Interviewer: The target is a bacterial XRE family transcriptional regulator: MNILEVFWTNVHYQAEEKGVTFTALMGGNTTGAKNKTANITLKKVQEIAEILGIDDYASLFEQVEEETWMN

The starting antibody Fv, with heavy (HC) and light (LC) chains each numbered sequentially, is: VH: QVQLVQSGAEVKKPGSSVKVSCKASGYFFTDYYMNWVRQAPGQGLEYLGIINLDNDKTNYNEKFKGRVTITADKSTSTAYMELSSLRSEDTAVYYCARDSIILLKGRAPPPVWGQGTMVTVSS VL: DVVMTQSPLSLPVTLGQPASISCRSSQSLLDSKGNNQLYWFQQRPGQSPRRLIYQASNRDSGVPDRFSGSGSGTDFTLKISRVEAEDVGVYYCMQRLEGTQTFGQGTKLEIK

Here is the predicted structure of the unmutated complex.
């Protein structure tokens, strides 16, 4: 996974756990966030972390392991 | 809130087919696998198959290959399991269960199960 | 095919006492990444199953810390340090090592 895929995967998980919509995180253009392709600024990363109530925004870049037997 | 809501109970005759639906809400449907598991009355859990909701790739328990078909409709966030050539021993509660594609170190998304669908096969 | 064998199949326990459930697989569940593909589920009476433990030893979110999983390879154990009334139900181990999933027969935990 590339760094954008890692970031958006963590955001998907955190948003689900906390009941936060992608519209709340991104406003009107959510397609790239949903598809894990949107480029993003470090400022926006911080804003997303704040909306999600995350103190350690580095946690949005934690290593992601995928199950590979169904790919 | 994450939910899996299954279709209602069915009574079927031997030799017919049943199609159980599982509608997901409260999460990104294509981020997960969907499992199907059944439980005959008073018996244990038995795996039927799984679908990758992103690419529609499936894996079936060999016991049920040729009789089970698992599909999904991404536009409605609904997974389906169809079991054909029904027999009395297919009488069971059928569950859908969301399964994580992703393992994050120190955490995994919690699995979610549907409420179950009773399928009764009787002559 | 991987065969999963649980023991005991019936487990009467006094409230507040520990409980231990064994699960054995016919082949190693250790995958190429060093993870044991062994999972524990709880099914309370009249409810859908709930996963407790993933990859042999990790508790899912919201699972009380009185539940713990251990073991590697072919031999695995679920322990409950102090059984509570809400722990009544059937416990299943399950393997997910490549291709298909197999459940153990289940262990019925009851308060005696």
């Amino acid at each position: 996974m590339n760094i954008l895929e890692v970031f958006w995967t963590n955001v998907h998980y955190q948003a689900e756990e906390k009941g936060v919509t992608f519209t709340a995180l991104m406003g009107g253009n959510t397609t790239g966030a949903k598809n894990k392709t949107a480029n993003i600024t470090l400022k926006k990363v911080q804003e997303i972390a704040e909306i999600l109530g995350i103190d350690d925004y580095a946690s949005l870049f934690e290593q992601v392991e995928e199950e590979t037997w169904m790919n | 809130q994450v939910q899996l809501v299954q279709s209602g109970a069915e009574v079927k005759k031997p030799g017919s087919s049943v199609k159980v639906s599982c509608k997901a809400s409260g999460y990104f449907f294509t981020d997960y696998y969907m499992n199907w598991v059944r439980q005959a009355p008073g018996q244990g859990l038995e795996y039927l198959g799984i679908i990758n909701l992103d690419n529609d790739k499936t894996n079936y328990n060999e016991k049920f290959k040729g009789r089970v078909t698992i599909t999904a409709d991404k536009s409605t966030s609904t997974a389906y399991m169809e079991l054909s050539s029904l027999r009395s021993e297919d009488t069971a509660v059928y569950y859908c269960a969301r399964d994580s594609i992703i393992l994050l170190k120190g955490r995994a998304p919690p699995p979610v199960w549907g409420q179950g669908t009773m399928v009764t096969v009787s002559s | 095919d991987v065969v999963m064998t649980q023991s005991p199949l019936s487990l009467p326990v006094t409230l507040g006492q520990p409980a231990s459930i064994s699960c054995r697989s016919s082949q190693s569940l250790l995958d190429s990444k060093g993870n044991n593909q062994l999972y524990w589920f709880q099914q309370r009476p009249g409810q859908s199953p709930r996963r407790l433990i993933y990859q042999a030893s990790n508790r899912d979110s919201g699972v009380p810390d009185r539940f713990s999983g251990s073991g590697s390879g072919t031999d695995f154990t679920l322990k409950i340090s102090r059984v509570e009334a809400e722990d009544v139900g059937v416990y299943y181990c399950m393997q997910r090592l490549e291709g298909t999933q197999t459940f153990g027969q289940g262990t019925k935990l009851e308060i005696k």

Designer: Every structure here, and every gain, loss or tie, is a computational estimate rather than a measurement.

Interviewer: The first round changes HC F to L at position 28. Is that a poorer binder?

Designer: No, it is predicted to be equivalent. In CDR-H1, HC F28 rests against target H12, F22 and K34. Leucine keeps no stable contact, and HC D31 loses its hydrogen bond to target H12, so these interactions seem dispensable here.

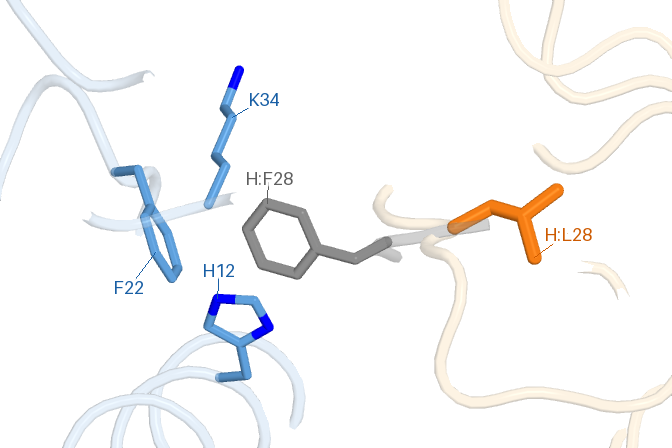
HC F (gray) to L (orange) at position 28, with target H12, F22 and K34 in blue. In every panel, a dashed line is a polar contact in that particular model; the text follows the consensus of the predictions, so the two can differ.

Interviewer: Does binding gain from combining HC F to T at position 28, Y to A at 33, G to S at 106 and P to G at 109?

Designer: No, it is predicted to lose binding, and cannot be placed reliably on the target. Besides HC F28's contacts, this puts at risk HC Y33's with target E67 and M70, and HC P109's with target Y13. No single mutation can be blamed.

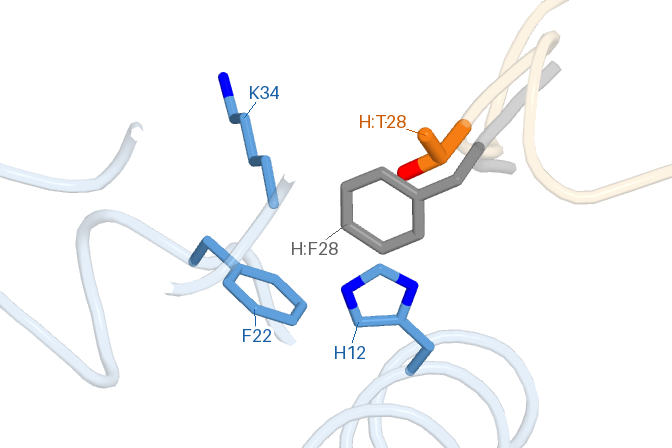
HC F to T at position 28, overlaid on the earlier pose, with target H12, F22 and K34.

Interviewer: Would HC N to L at position 52 bind any differently from the working design, still the starting sequence?

Designer: Essentially no differently, as modelled. This CDR-H2 asparagine only grazes target M70 and N71, and leucine settles against neither. A few contacts disappear elsewhere, including HC R107's salt bridge to target E17, without evident cost.

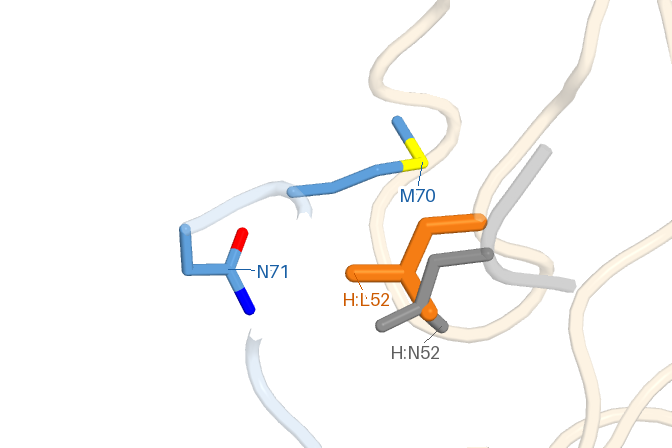
HC N to L at position 52, with target M70 and N71.

Interviewer: What does LC N to Y at position 35 do to the strength of the complex?

Designer: Nothing notable is predicted. The CDR-L1 asparagine has no lasting contact, while the longer tyrosine lies against target E65 and hydrogen bonds to it. The contacts don't explain why this brings no benefit.

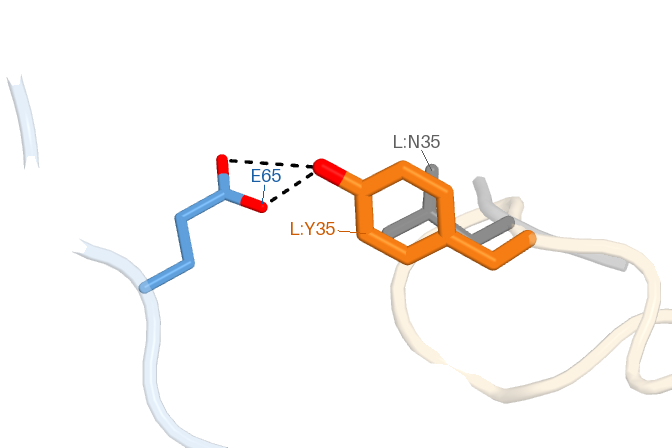
LC N to Y at position 35, with target E65.

Interviewer: Does HC F to W at position 28 make a poorer binder?

Designer: No, an equivalent one in the predictions. The bulkier ring doesn't retain phenylalanine's packing with target H12, F22 and K34. As with leucine, the tie suggests that little depends on it.

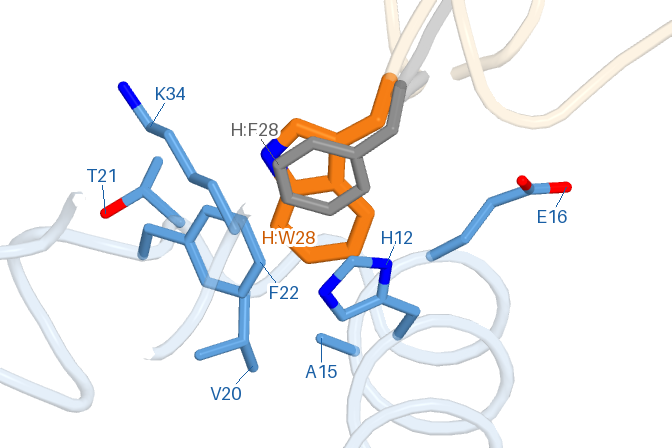
HC F to W at position 28, with target residues including H12, F22 and K34.

Interviewer: Should HC I to Y at position 50 count as a gain-of-binding mutation?

Designer: No, the computed effect is neutral. Either CDR-H2 side chain meets target W69 and M70. LC D31 and K33 pick up target T68, while HC Y33 and K57 lose hydrogen bonds to the target backbone, perhaps an even trade.

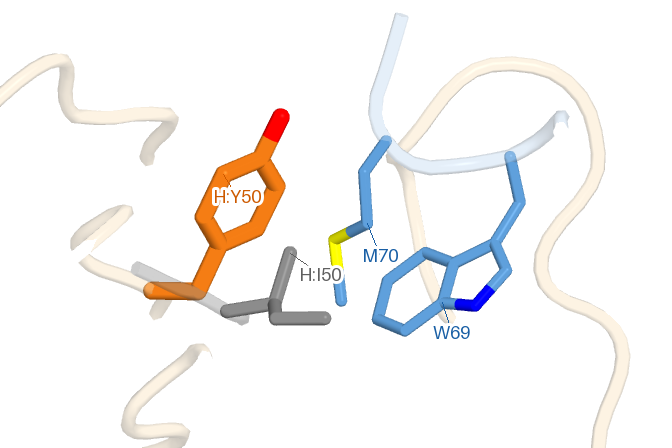
HC I to Y at position 50, with target W69 and M70.

Interviewer: Would LC Y to M at position 39 change binding?

Designer: Essentially no change is expected. This CDR-L1 tyrosine only brushes target E67, and methionine finds no stable partner, so there seems little to lose. The working design remains the starting sequence.

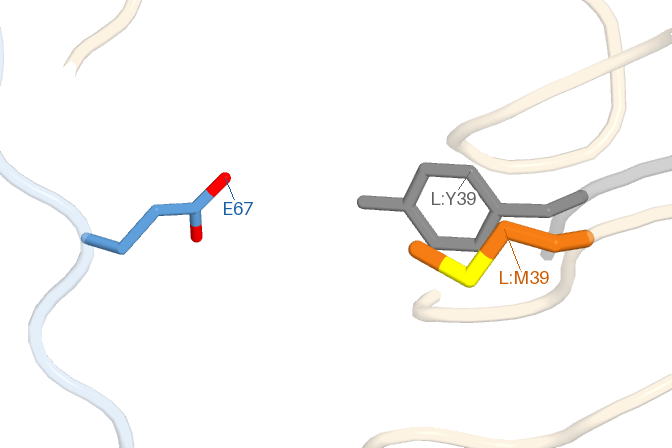
LC Y to M at position 39, with target E67.

Interviewer: How does HC I to Y at position 102 affect the strength of the complex?

Designer: It is predicted to strengthen it, and enters the working design. In CDR-H3, isoleucine touches target T9, V64 and E66. Tyrosine keeps those, adds target M1 and Y13, and hydrogen bonds to Y13 through its own backbone. The larger ring probably fills this surface better. Elsewhere, LC G99 gains a backbone hydrogen bond with target W69, while HC K57 releases target N71.

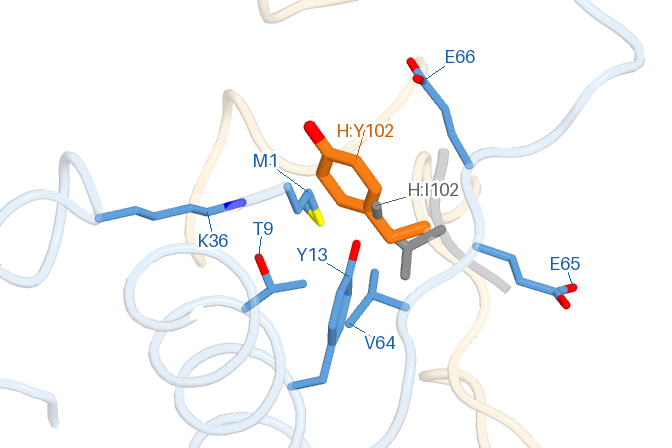
HC I to Y at position 102, with target residues including M1, T9, Y13, V64 and E66.

Interviewer: Take HC D to H at position 31, Y to K at 102 and P to I at 109, plus LC G to Y at 99. Is that a poorer binder?

Designer: Yes, far poorer by prediction, with no dependable bound arrangement. The mutations remove HC D31's charge pairing with target K36, the HC Y102 ring and the proline against target Y13, and add bulk beside target W69. Any of these could contribute.

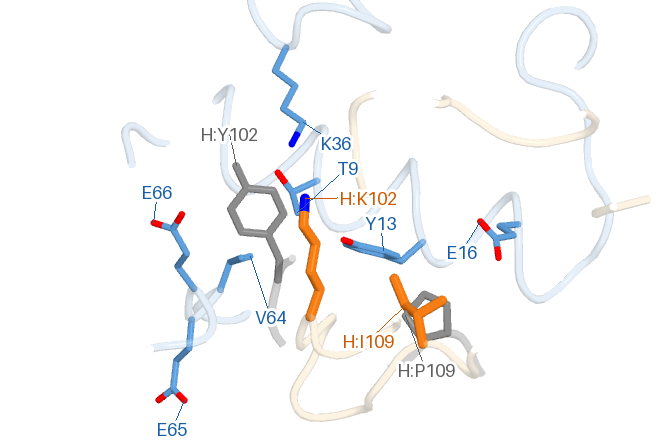
HC Y to K at position 102 and P to I at 109, overlaid on the earlier pose, with target residues including T9, Y13 and V64.

Interviewer: Is LC G to H at position 99 a gain-of-binding mutation?

Designer: No, predicted binding is unchanged. In CDR-L3, glycine's backbone hydrogen bond with target W69 gives way to histidine packing against the same residue. One may compensate for the other.

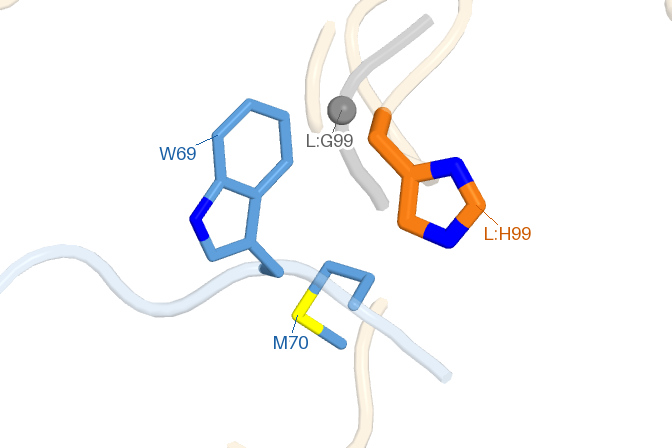
LC G to H at position 99, with target W69 and M70.

Interviewer: Would HC Y to F at position 33 leave the antibody binding any differently?

Designer: Not appreciably, according to the predictions. Phenylalanine preserves the packing with target W69 and M70 and also touches E67. The ring appears sufficient without its hydroxyl.

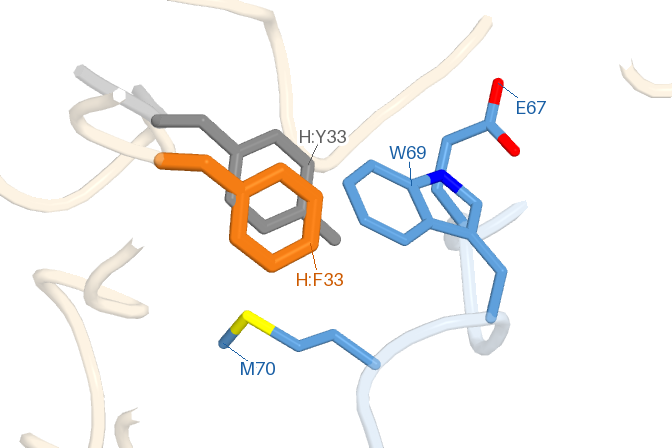
HC Y to F at position 33, with target E67, W69 and M70.

Interviewer: What does HC L to I at position 104 do to the complex?

Designer: It strengthens the modelled complex and is carried forward. Leucine in CDR-H3 lies against target N10, Y13 and V64, and isoleucine adds E62 to these. Branching nearer the backbone may fit this spot better while keeping it hydrophobic.

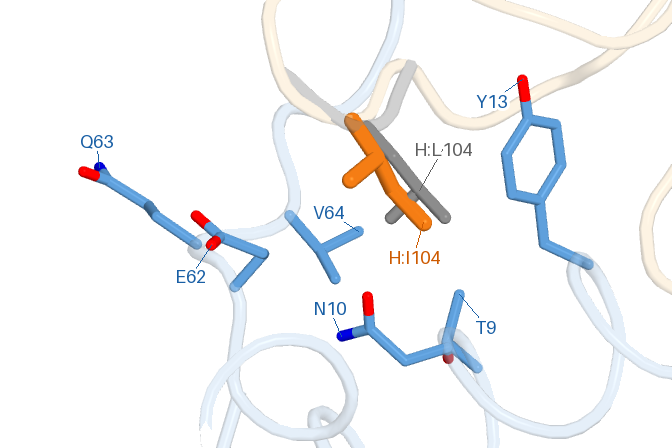
HC L to I at position 104, with target residues including N10, Y13, E62 and V64.

Interviewer: Is the binder poorer with HC G to S at position 26, F to P at 28, Y to H at 33 and P to T at 109?

Designer: Yes, it is predicted to be much poorer, and its placement is uncertain. Proline may distort CDR-H1, and more polar residues may suit target W69, M70 and Y13 less well than HC Y33 and P109 do. These effects can't be separated.

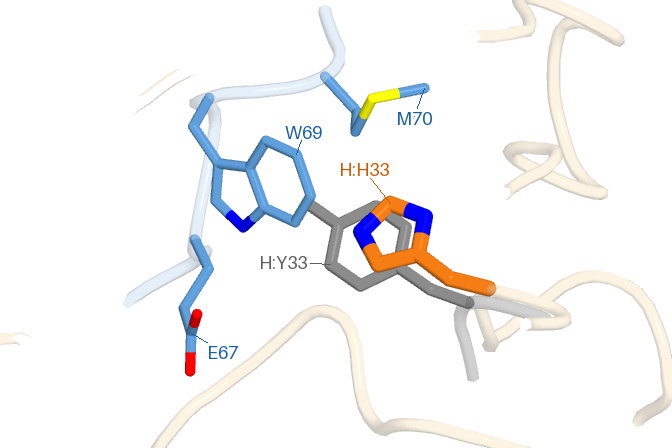
HC Y to H at position 33, with target E67, W69 and M70.

Interviewer: Should HC K to G at position 105 be considered a gain-of-binding mutation?

Designer: Yes, it gains predicted binding and joins the working design. Lysine's salt bridge to target E62 goes, as do HC I104's contacts with target N10 and E62, but glycine forms a backbone-to-backbone hydrogen bond with target Q63. Its flexibility plausibly lets CDR-H3 extend its pairing along the target strand.

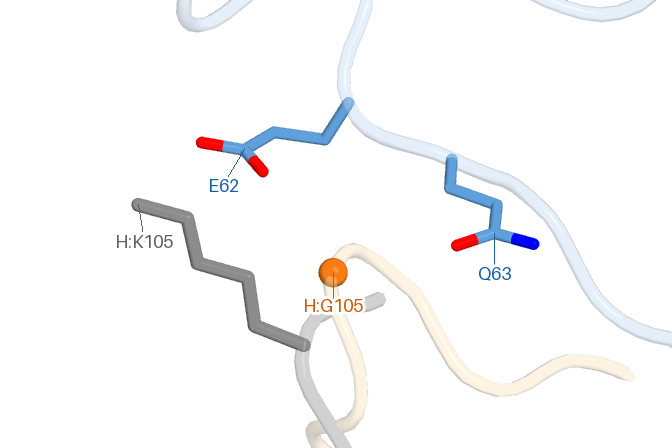
HC K to G at position 105, with target E62 and Q63.

Interviewer: Would HC I to R at position 104 bind any differently?

Designer: Yes, more weakly in the predictions, so isoleucine stays. Arginine keeps target Y13, reaches N10 and Q14, and forms a salt bridge with E62, as does HC R107. However, it leaves target V64, which both leucine and isoleucine touch. Nonpolar packing seems worth more here than added charge pairs.

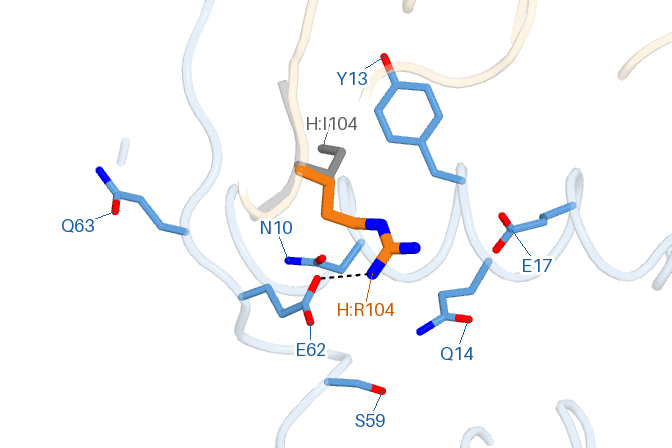
HC I to R at position 104, with target residues including N10, Y13, Q14 and E62.

Interviewer: What happens to the strength of the complex with HC G to D at position 26 and Y to E at 27, plus LC R to H at 96 and L to I at 97?

Designer: It is computed to increase, and all four are kept. HC E27 forms a salt bridge with target K34, where tyrosine has no persistent contact. LC H96 meets target W69 as arginine does, while HC D26 and LC I97 make no stable contact. Target W69 also gains packing from HC D99 and LC Y39 and a hydrogen bond from LC Q37, though it loses HC I50. Either region could account for the gain, and no mutation is isolated.

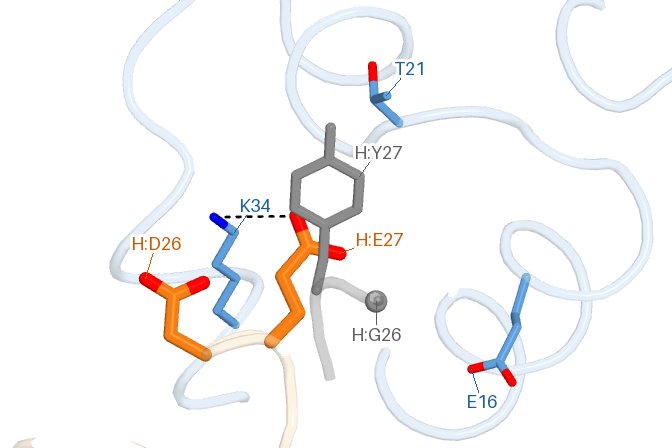
HC Y to E at position 27 and G to D at 26, with target E16, T21 and K34.

Interviewer: Which design is best overall?

Designer: The one combining those four mutations with HC Y102, I104 and G105. It is predicted to bind far better than the start, with a confidently modelled interface: VH: QVQLVQSGAEVKKPGSSVKVSCKASDEFFTDYYMNWVRQAPGQGLEYLGIINLDNDKTNYNEKFKGRVTITADKSTSTAYMELSSLRSEDTAVYYCARDSIYLIGGRAPPPVWGQGTMVTVSS VL: DVVMTQSPLSLPVTLGQPASISCRSSQSLLDSKGNNQLYWFQQRPGQSPRRLIYQASNRDSGVPDRFSGSGSGTDFTLKISRVEAEDVGVYYCMQHIEGTQTFGQGTKLEIK

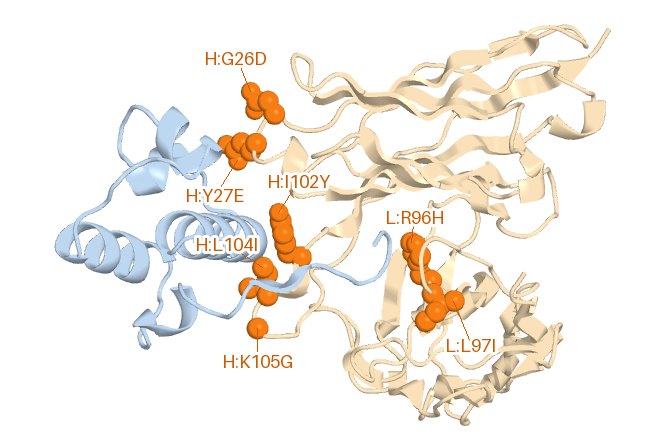
The whole final complex, target pale blue and binder pale orange, with side chains that differ from the start as orange spheres.

Interviewer: What does this target want from a binder?

Designer: The predictions favor a CDR-H3 whose backbone pairs with target E67, E65 and Q63 through HC I101, L103 and G105. They prefer a large aromatic at HC 102, a branched hydrophobe at HC 104 against target Y13 and V64, and glycine at HC 105.

Around that core, the favored design covers target W69 and M70 with a ring at HC 33, helped at W69 by LC Y39 and H96. It also matches charges, with acidic HC E27 and D31 facing target K34 and K36, and basic HC R98 facing target E16.

The predictions argue against arginine at HC 104 and against the combinations that replace HC P109 along with the ring at HC 33 or 102, although that proline is never changed alone. Extra contacts at LC 35 bring no predicted benefit, and near target E62, close fit and backbone pairing appear to matter more than salt bridges.